Researcher: The target is the DUF5655 domain-containing protein from Bullifex porci, and the binder is a nanobody. The site is mixed: greasy L81, M86 and W94 sit among polar S79, S80, T63 and S65, with charged E62, K84 and E88 close by. A binder has to cover the grease without stranding polar groups or setting like charges together. Numbering runs sequentially along each chain.

Target sequence: MNNEQAFFQYREWAEDIYNDLKKKLISSFPVVNIRVQKTQITFSNTRVFGCVSFLKVVKKSETRSPYIVLTLGLPYALSSLRVKAMTEPYPGRWTVHIPIFDSKEIAKELLSWIKEAYLFAESK
Starting binder: QVQLVESGGGLVQAGDSLRLSCAASGLTFSTIVMGWFRQAPGREREFVASIDLKTGRTYGTDSVKGRFAISRDNAKNTMYLQMNSLKPEDTAVYYCAANVLRRGKTLHRYWGQGTQVTVSS

A model of the two together, with the target as the first chain:
């Protein structure tokens, strides 16, 4: 059992979403370093540009379906209703949290935001 | 505090058009985006369309592109969803939503109570 498989132990539904995301990241970007931590899986080039976790960002009154969270670092506040939580921990650096319920949500718009986070991390 | 009230839902035939309205109160410069979600019976609430309140840029999910258009009337604090070429799979409760950056750093989401749209074949 590799570290990624252990991270998703007892949550195989999420592993399918993660594997689709990972495949698309690797096919879209020349450098994607993956590090499995206790509560998240990080993606980096020269710096971390995003991560996946089980962070709770959606109220139970809004959904009963399970989801994983993609977290991205961006140079601006992302004006999308797909963002459920967002903070600016440092001036000019935004942390945005996007719940993903289904691998179909990993499409053009989401990948474009990931590309912006990738380039932002590369340029810092 | 932002309050959102949807209207304009109803029963229509496939191919018909319908315009939803979202009357908003309590909007400030900190309200950065508004838009629509929908929830069909037994399915997750899904994103439909949004409008950036500063730039006017719009986005719609792939399943509604070319058929639905989001717009707003700043004088009336009202946002619209024009729905054309309606299909039975568009049947859902439609919710207005807004994202507010509280104190410039923390996002908060407001929801309306929803309006039913039913498209019969």
């Amino acid at each position: 059992m590799n570290n990624e498989q252990a991270f998703f132990q007892y949550r195989e539904w999420a592993e399918d979403i993660y594997n689709d995301l990972k495949k698309k990241l690797i096919s879209s970007f020349p450098v994607v370093n993956i590090r499995v931590q206790k509560t998240q899986i990080t993606f980096s080039n020269t710096r971390v540009f995003g991560c996946v976790s089980f962070l709770k960002v959606v109220k139970k009154s809004e959904t009963r379906s399970p989801y994983i969270v993609l977290t991205l670092g961006l140079p601006y506040a992302l004006s999308s209703l797909r963002v459920k939580a967002m903070t600016e921990p440092y001036p000019g650096r935004w942390t945005v949290h996007i719940p993903i319920f289904d691998s179909k949500e990993i499409a053009k718009e989401l990948l474009s935001w990931i590309k912006e986070a990738y380039l932002f991390a590369e340029s810092k | 505090q932002v309050q959102l009230v949807e209207s304009g839902g109803g029963l229509v035939q496939a191919g018909d058009s319908l315009r939803l309205s979202c009357a908003a109160s309590g909007l400030t410069f900190s309200t950065i985006v508004m838009g629509w979600f929908r929830q069909a019976p037994g399915r997750e609430r899904e994103f439909v369309a949004s409008i950036d309140l500063k730039t006017g840029r719009t986005y719609g999910t792939d399943s509604v592109k070319g058929r639905f258009a989001i717009s707003r009337d700043n004088a009336k604090n009202t946002m619209y969803l024009q729905m054309n070429s309606l299909k039975p799979e568009d049947t859902a409760v439609y919710y207005c939503a807004a994202n507010v950056l509280r104190r410039g750093k923390t996002l908060h989401r407001y929801w309306g109570q929803g309006t039913q749209v039913t498209v019969s074949s």

Modeller: One caution first: every structure and binding outcome here comes from a prediction model, not from a measurement. The starting design is the first reference, and a variant replaces it only if it is predicted to bind better.

Researcher: Start in CDR2. The binder's D52 hydrogen-bonds to the target's S79 and packs against it. Any binding benefit from D52N?

Modeller: None. It's a predicted liability, and the reference stays. The model doesn't place N52 confidently, so there are no new contacts to read. Asparagine has no negative charge, which may make it a weaker partner for the serine hydroxyl.

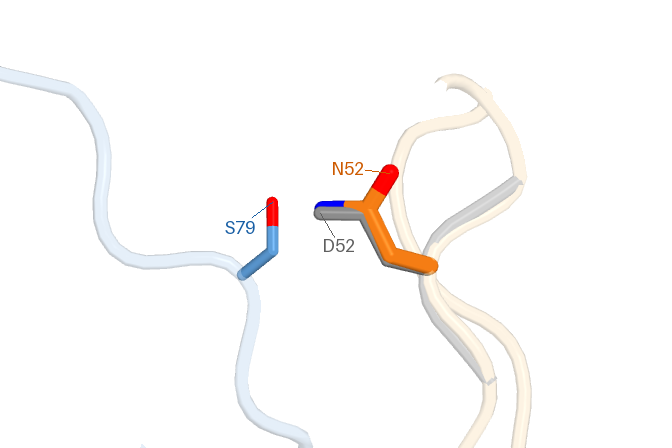
D52N laid onto the starting design's pose: old side chain gray, new one orange, the target's S79 blue. Only one of the repeated predictions is pictured each time, with dashes for its possible hydrogen bonds; the description keeps to bonds found in a majority of the models.

Researcher: In CDR1, the binder's I32 only grazes the target's L78, S79 and M86. Is I32L likely to be harmful to binding?

Modeller: No, likely neutral: the prediction is about level with the reference, which stays. L32 now packs against S79, but the swap trades one aliphatic side chain for another of the same size, so a small effect is plausible.

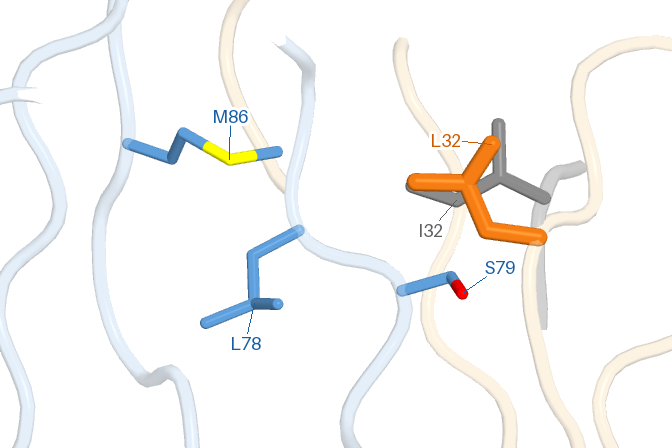
I32L, with the target's L78, S79 and M86.

Researcher: In CDR3, the binder's R109 hydrogen-bonds to the backbone of the target's L81 and V83 and packs on L81, yet its positive charge lies near the target's K84. How does R109Q look for binding?

Modeller: Promising: predicted binding improves by a wide margin, and R109Q becomes part of the new reference. Q109 keeps the bond to the L81 backbone, gives up the one to V83, and now hydrogen-bonds to K84 and packs on it. The likely reason is that a neutral amide removes the repulsion and can pair with the lysine.

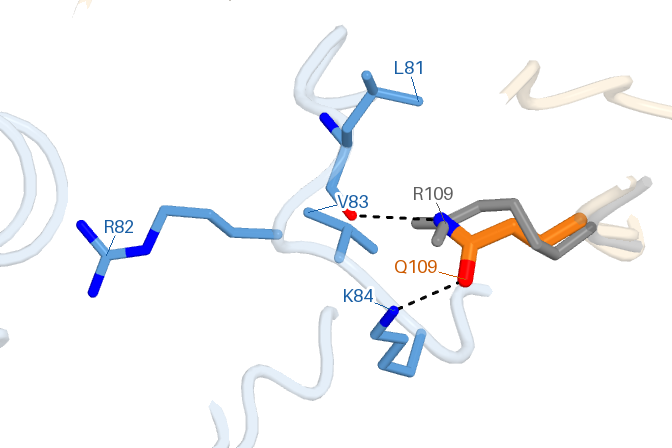
R109Q, with the target's L81, R82, V83 and K84.

Researcher: Back to the binder's I32, still grazing L78, S79 and M86. Does the I32A variant bind the target more tightly or more loosely than the reference?

Modeller: Much more loosely, by prediction, so the reference stands. A32 has no steady contact with the target, and the binder's L107 loses its backbone-to-backbone hydrogen bond with the target's M86. Alanine is probably too small to cover this spot.

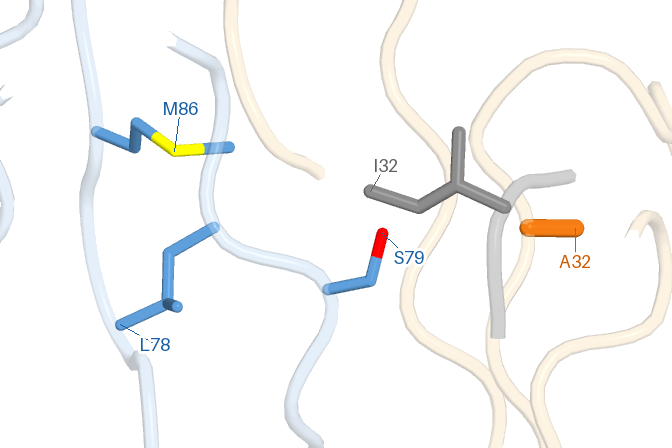
I32A, with the target's L78, S79 and M86.

Researcher: That L107, in CDR3, packs across the target's V83, K84, A85 and M86 as well as pairing with M86 through the backbone. In which direction does L107N shift affinity?

Modeller: Downward; affinity is predicted to drop, and the reference stays. N107 keeps the backbone pairing but packs only on A85 and M86. A polar amide is likely a poor substitute for leucine on a largely apolar strip.

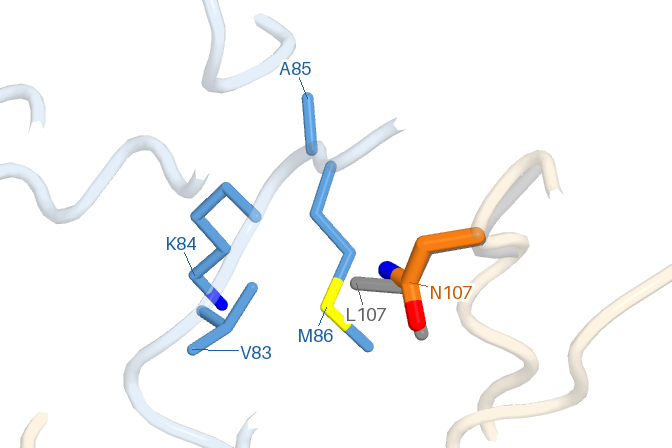
L107N, with the target's V83, K84, A85 and M86.

Researcher: And a side chain that stays greasy but is shorter? Does L107V weaken the interaction between the binder and the target?

Modeller: Yes, it is predicted to weaken it severely, so the reference is unchanged. V107 packs on M86 alone, and the backbone pairing with M86 is gone. Valine is apolar, so its smaller size is the likelier problem.

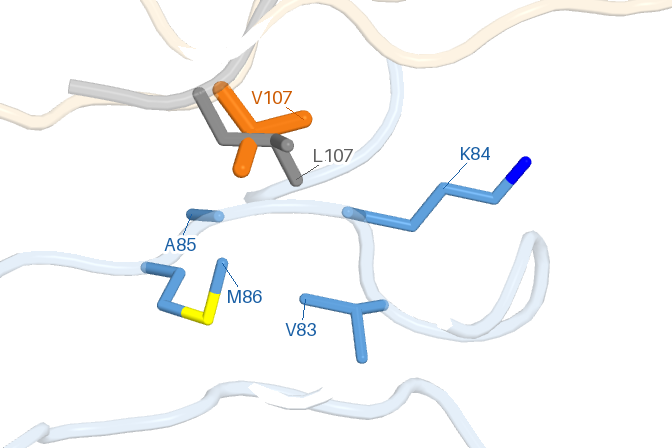
L107V, with the target's V83, K84, A85 and M86.

Researcher: Next door, the binder's T106 barely reaches the target's M86. Any binding benefit from T106V?

Modeller: None; it's a predicted liability, and the reference holds. V106 touches M86 as lightly as threonine did. The change shows up at the neighbouring K105 of the binder, which loses its salt bridge with the target's E88 and its packing on E88 and W94. That loss may explain the drop.

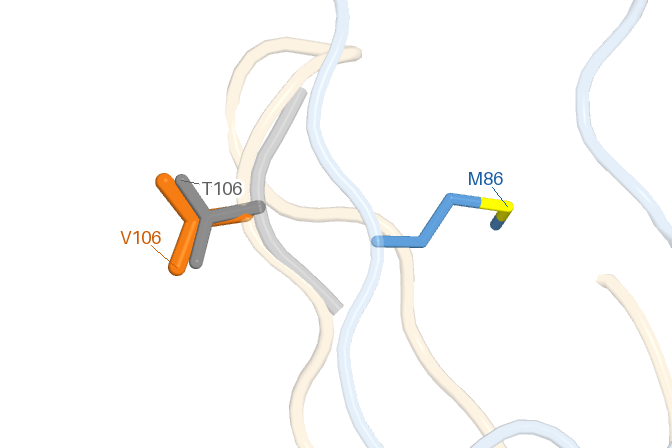
T106V, with the target's M86.

Researcher: At the binder's I32 again, with its light touch on L78, S79 and M86: is I32T likely to be harmful?

Modeller: Yes, likely very harmful, and the reference stays. T32 makes no steady target contact, and the binder's N99 loses its hydrogen bond to the backbone of the target's V83. Threonine is smaller and more polar than isoleucine, which probably suits this spot badly.

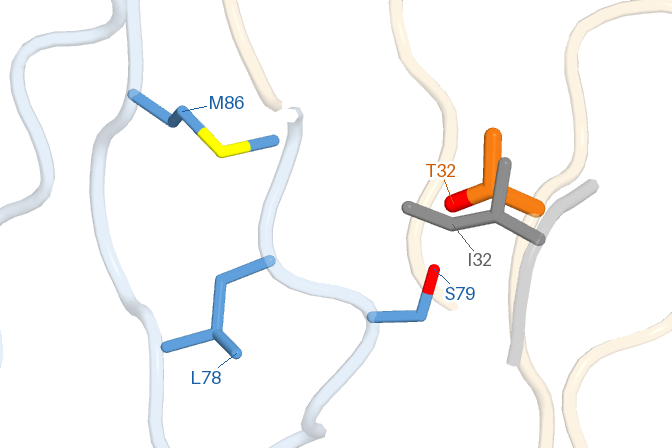
I32T, with the target's L78, S79 and M86.

Researcher: Then something larger in place of that isoleucine. How does I32Y look for binding?

Modeller: Poor; predicted binding deteriorates, though less than with alanine or threonine, and the reference stays. Y32 does pack on S79, and the binder's L101 gains contact with M86. Against that, the binder's K105 loses E88 and its E44 loses the target's F101. The bulky ring may cost more around it than it gains.

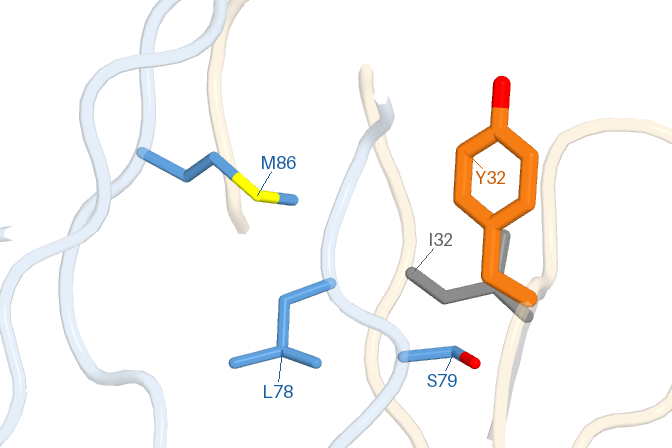
I32Y, with the target's L78, S79 and M86.

Researcher: D52N deserves another look now that Q109 is in the reference. The binder's D52 still hydrogen-bonds to the target's S79. Does the variant bind more tightly or more loosely?

Modeller: More loosely, by prediction, as it did beside R109, so the reference remains. This time N52 is placed, but it barely touches S79 and the hydrogen bond is gone. That fits the idea that the acid is the better partner for this serine.

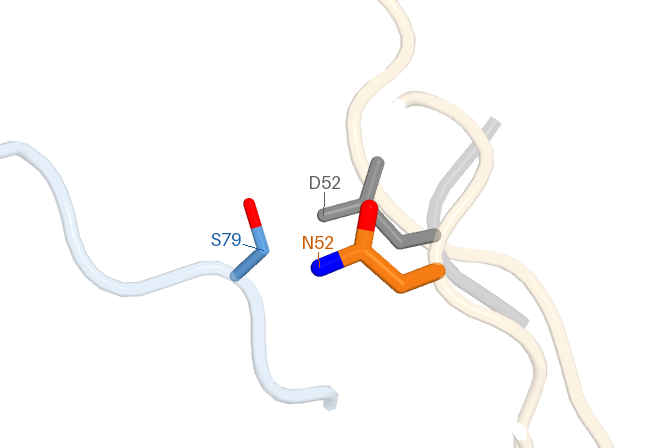
D52N in the Q109 background, with the target's S79.

Researcher: At the binder's L107, which covers V83 through M86 and pairs with the M86 backbone, try an aromatic. Which way does L107F shift affinity?

Modeller: Sharply downward, by prediction; the reference stays. F107 still packs on V83, K84, A85 and M86, but the backbone pairing with M86 is lost. So are N99's bond to the V83 backbone and K105's packing on W94. The ring covers the strip, but is probably too bulky for the loop to keep its other contacts.

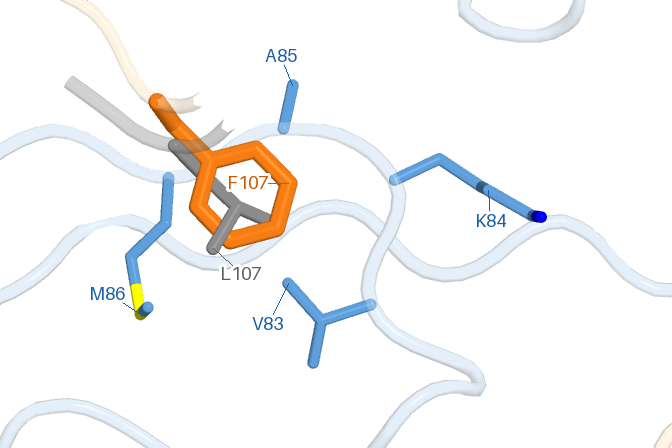
L107F, with the target's V83, K84, A85 and M86.

Researcher: I32L also merits a retest beside Q109, where I32 still only brushes L78, S79 and M86. Does it weaken the interaction?

Modeller: No, the interaction is predicted to tighten, and I32L joins R109Q in the new reference. L32 packs on S79, as it did before, and K105 gains a backbone-to-backbone hydrogen bond with E88. Some contacts at the edge disappear, including E44 with F101. The contacts don't settle why leucine helps here but was neutral beside R109.

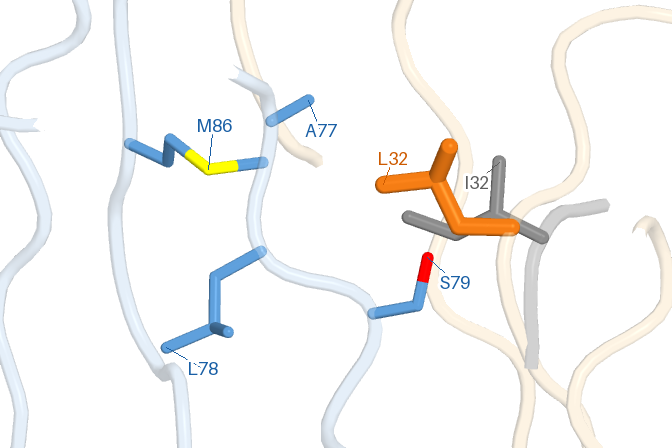
I32L in the Q109 background, with the target's A77, L78, S79 and M86.

Researcher: The binder's L101, in CDR3, packs on the target's W94. Any binding benefit from L101E?

Modeller: None. It's a severe predicted liability, and the reference stays. No trustworthy placement of E101 emerges, so its contacts can't be described. Putting a charged acid where a greasy side chain met tryptophan is the likely fault.

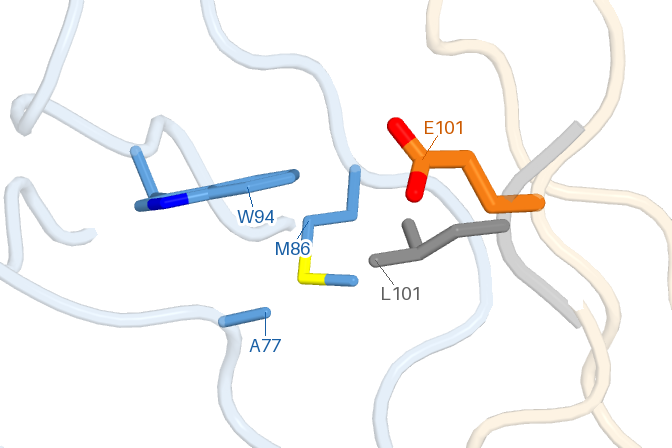
L101E, with the target's A77, M86 and W94.

Researcher: L107V can be retested too, now beside L32 and Q109. L107 still spans V83 to M86 and pairs with the M86 backbone. Is the mutation likely to be harmful?

Modeller: Yes, likely very harmful again, and the reference stays. V107 reaches only M86, without the backbone pairing. The binder's D52, A97 and K105 pick up contacts with S79, L81 and E88, but these evidently don't compensate in the prediction. Valine again seems too short.

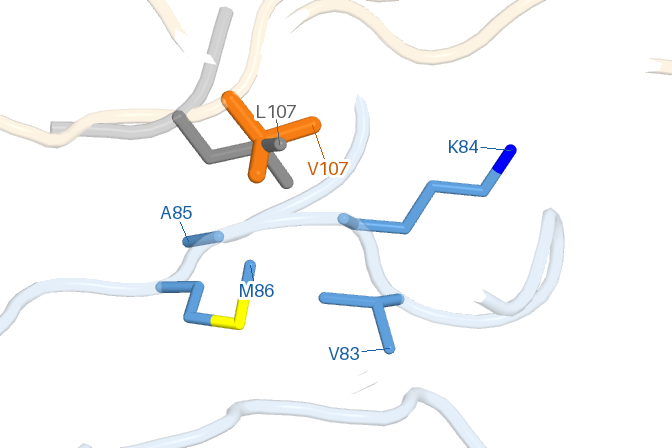
L107V in the L32 and Q109 background, with the target's V83, K84, A85 and M86.

Researcher: The binder's T106 lightly touches the target's M86 and T87. How does T106M look for binding?

Modeller: Poor; predicted binding deteriorates, and the reference stays. M106 still only grazes M86, and K105 loses its backbone pairing with E88. The longer side chain gains nothing visible and may disturb its neighbour.

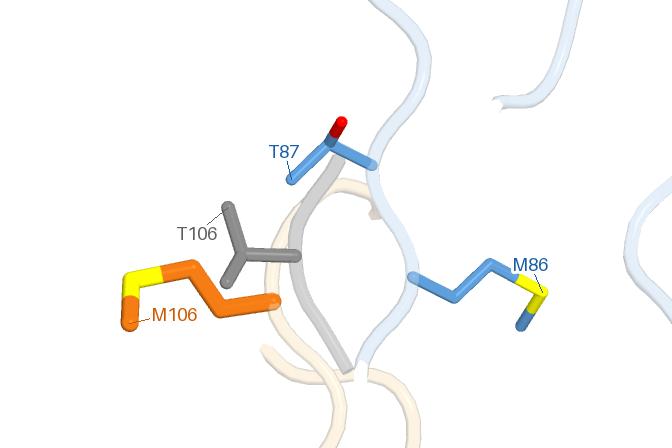
T106M, with the target's M86 and T87.

Researcher: The binder's L32 now packs on S79. Does L32G bind more tightly or more loosely than the reference?

Modeller: Far more loosely, by prediction, so L32 stays. The model gives no reliable position for G32. Glycine has no side chain to offer and makes the loop more flexible, and either could be the cause.

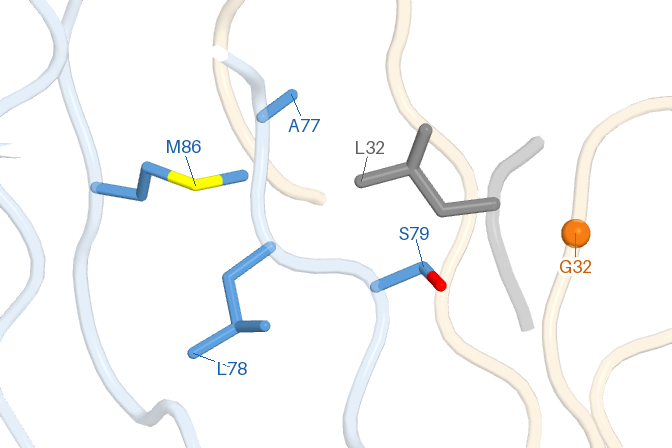
L32G, with the target's A77, L78, S79 and M86.

Researcher: In CDR2, the binder's small S50 packs on the target's L81. Which way does S50K shift affinity?

Modeller: Steeply downward, by prediction; the reference stays. K50 can't be placed with confidence, so its contacts remain unknown. A long, charged side chain is probably a bad match for a spot where a small one sat against leucine.

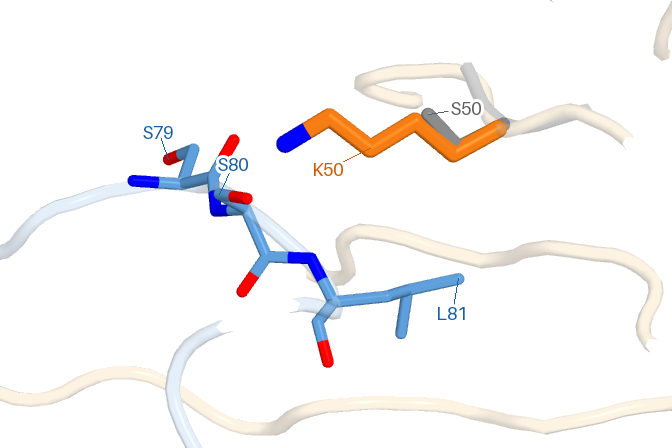
S50K laid onto the reference's pose, with the target's S79, S80 and L81.

Researcher: The binder's V33, in CDR1, packs on the target's S79, S80 and L81. Does V33I weaken the interaction?

Modeller: No, it is predicted to tighten, and V33I joins the reference. I33 packs on the same three residues. Nearby, D52 hydrogen-bonds to S79, and L32 trades its packing on S79 for a hydrogen bond from its backbone. The extra carbon probably adds some apolar cover over L81.

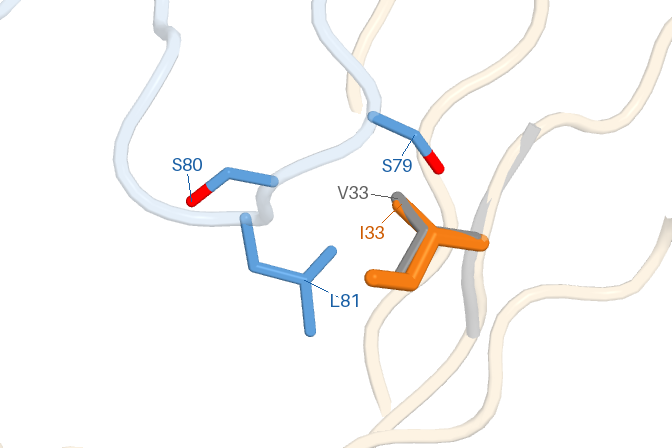
V33I, with the target's S79, S80 and L81.

Researcher: So which design is the overall best?

Modeller: The one carrying R109Q, I32L and V33I, predicted to bind far better than the starting design.

Best design: QVQLVESGGGLVQAGDSLRLSCAASGLTFSTLIMGWFRQAPGREREFVASIDLKTGRTYGTDSVKGRFAISRDNAKNTMYLQMNSLKPEDTAVYYCAANVLRRGKTLHQYWGQGTQVTVSS

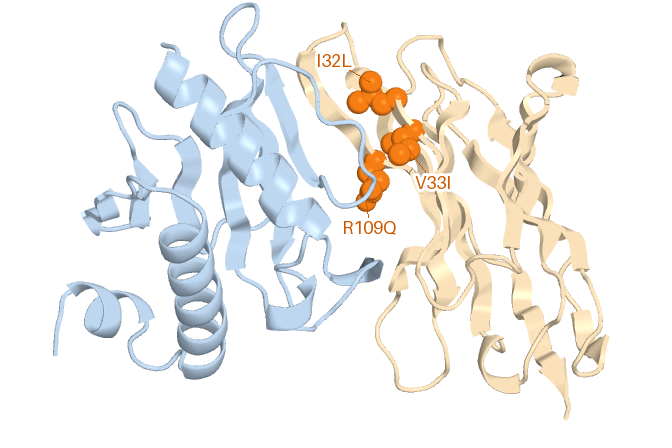
The whole final complex, target pale blue and binder pale orange, with the changed side chains as orange spheres.

Researcher: What does this target want from a binder?

Modeller: The predictions favor a greasy core with precise polar contacts around it. At 107, keep leucine: asparagine loses packing, while valine and phenylalanine lose the backbone pairing with M86 and fare worse still. At 101, keep an apolar side chain for W94 and avoid an acid.

In CDR1, position 32 favors leucine, though its advantage over isoleucine appears only beside Q109. Alanine, threonine and glycine fall far short, and tyrosine also loses. Position 33 favors isoleucine over valine, against S79, S80 and L81.

For the polar contacts, keep an acid at 52 for S79, and a neutral amide rather than a positive charge at 109, beside K84. Keep 50 small, and leave threonine at 106, since both valine and methionine cost K105 contacts with E88. N99, E44 and W111 also hydrogen-bond to the target, at the S80 and V83 backbone, at T63 and S65, and at E62. Those three are untested here, so keeping them is a sensible default, not a demonstrated need.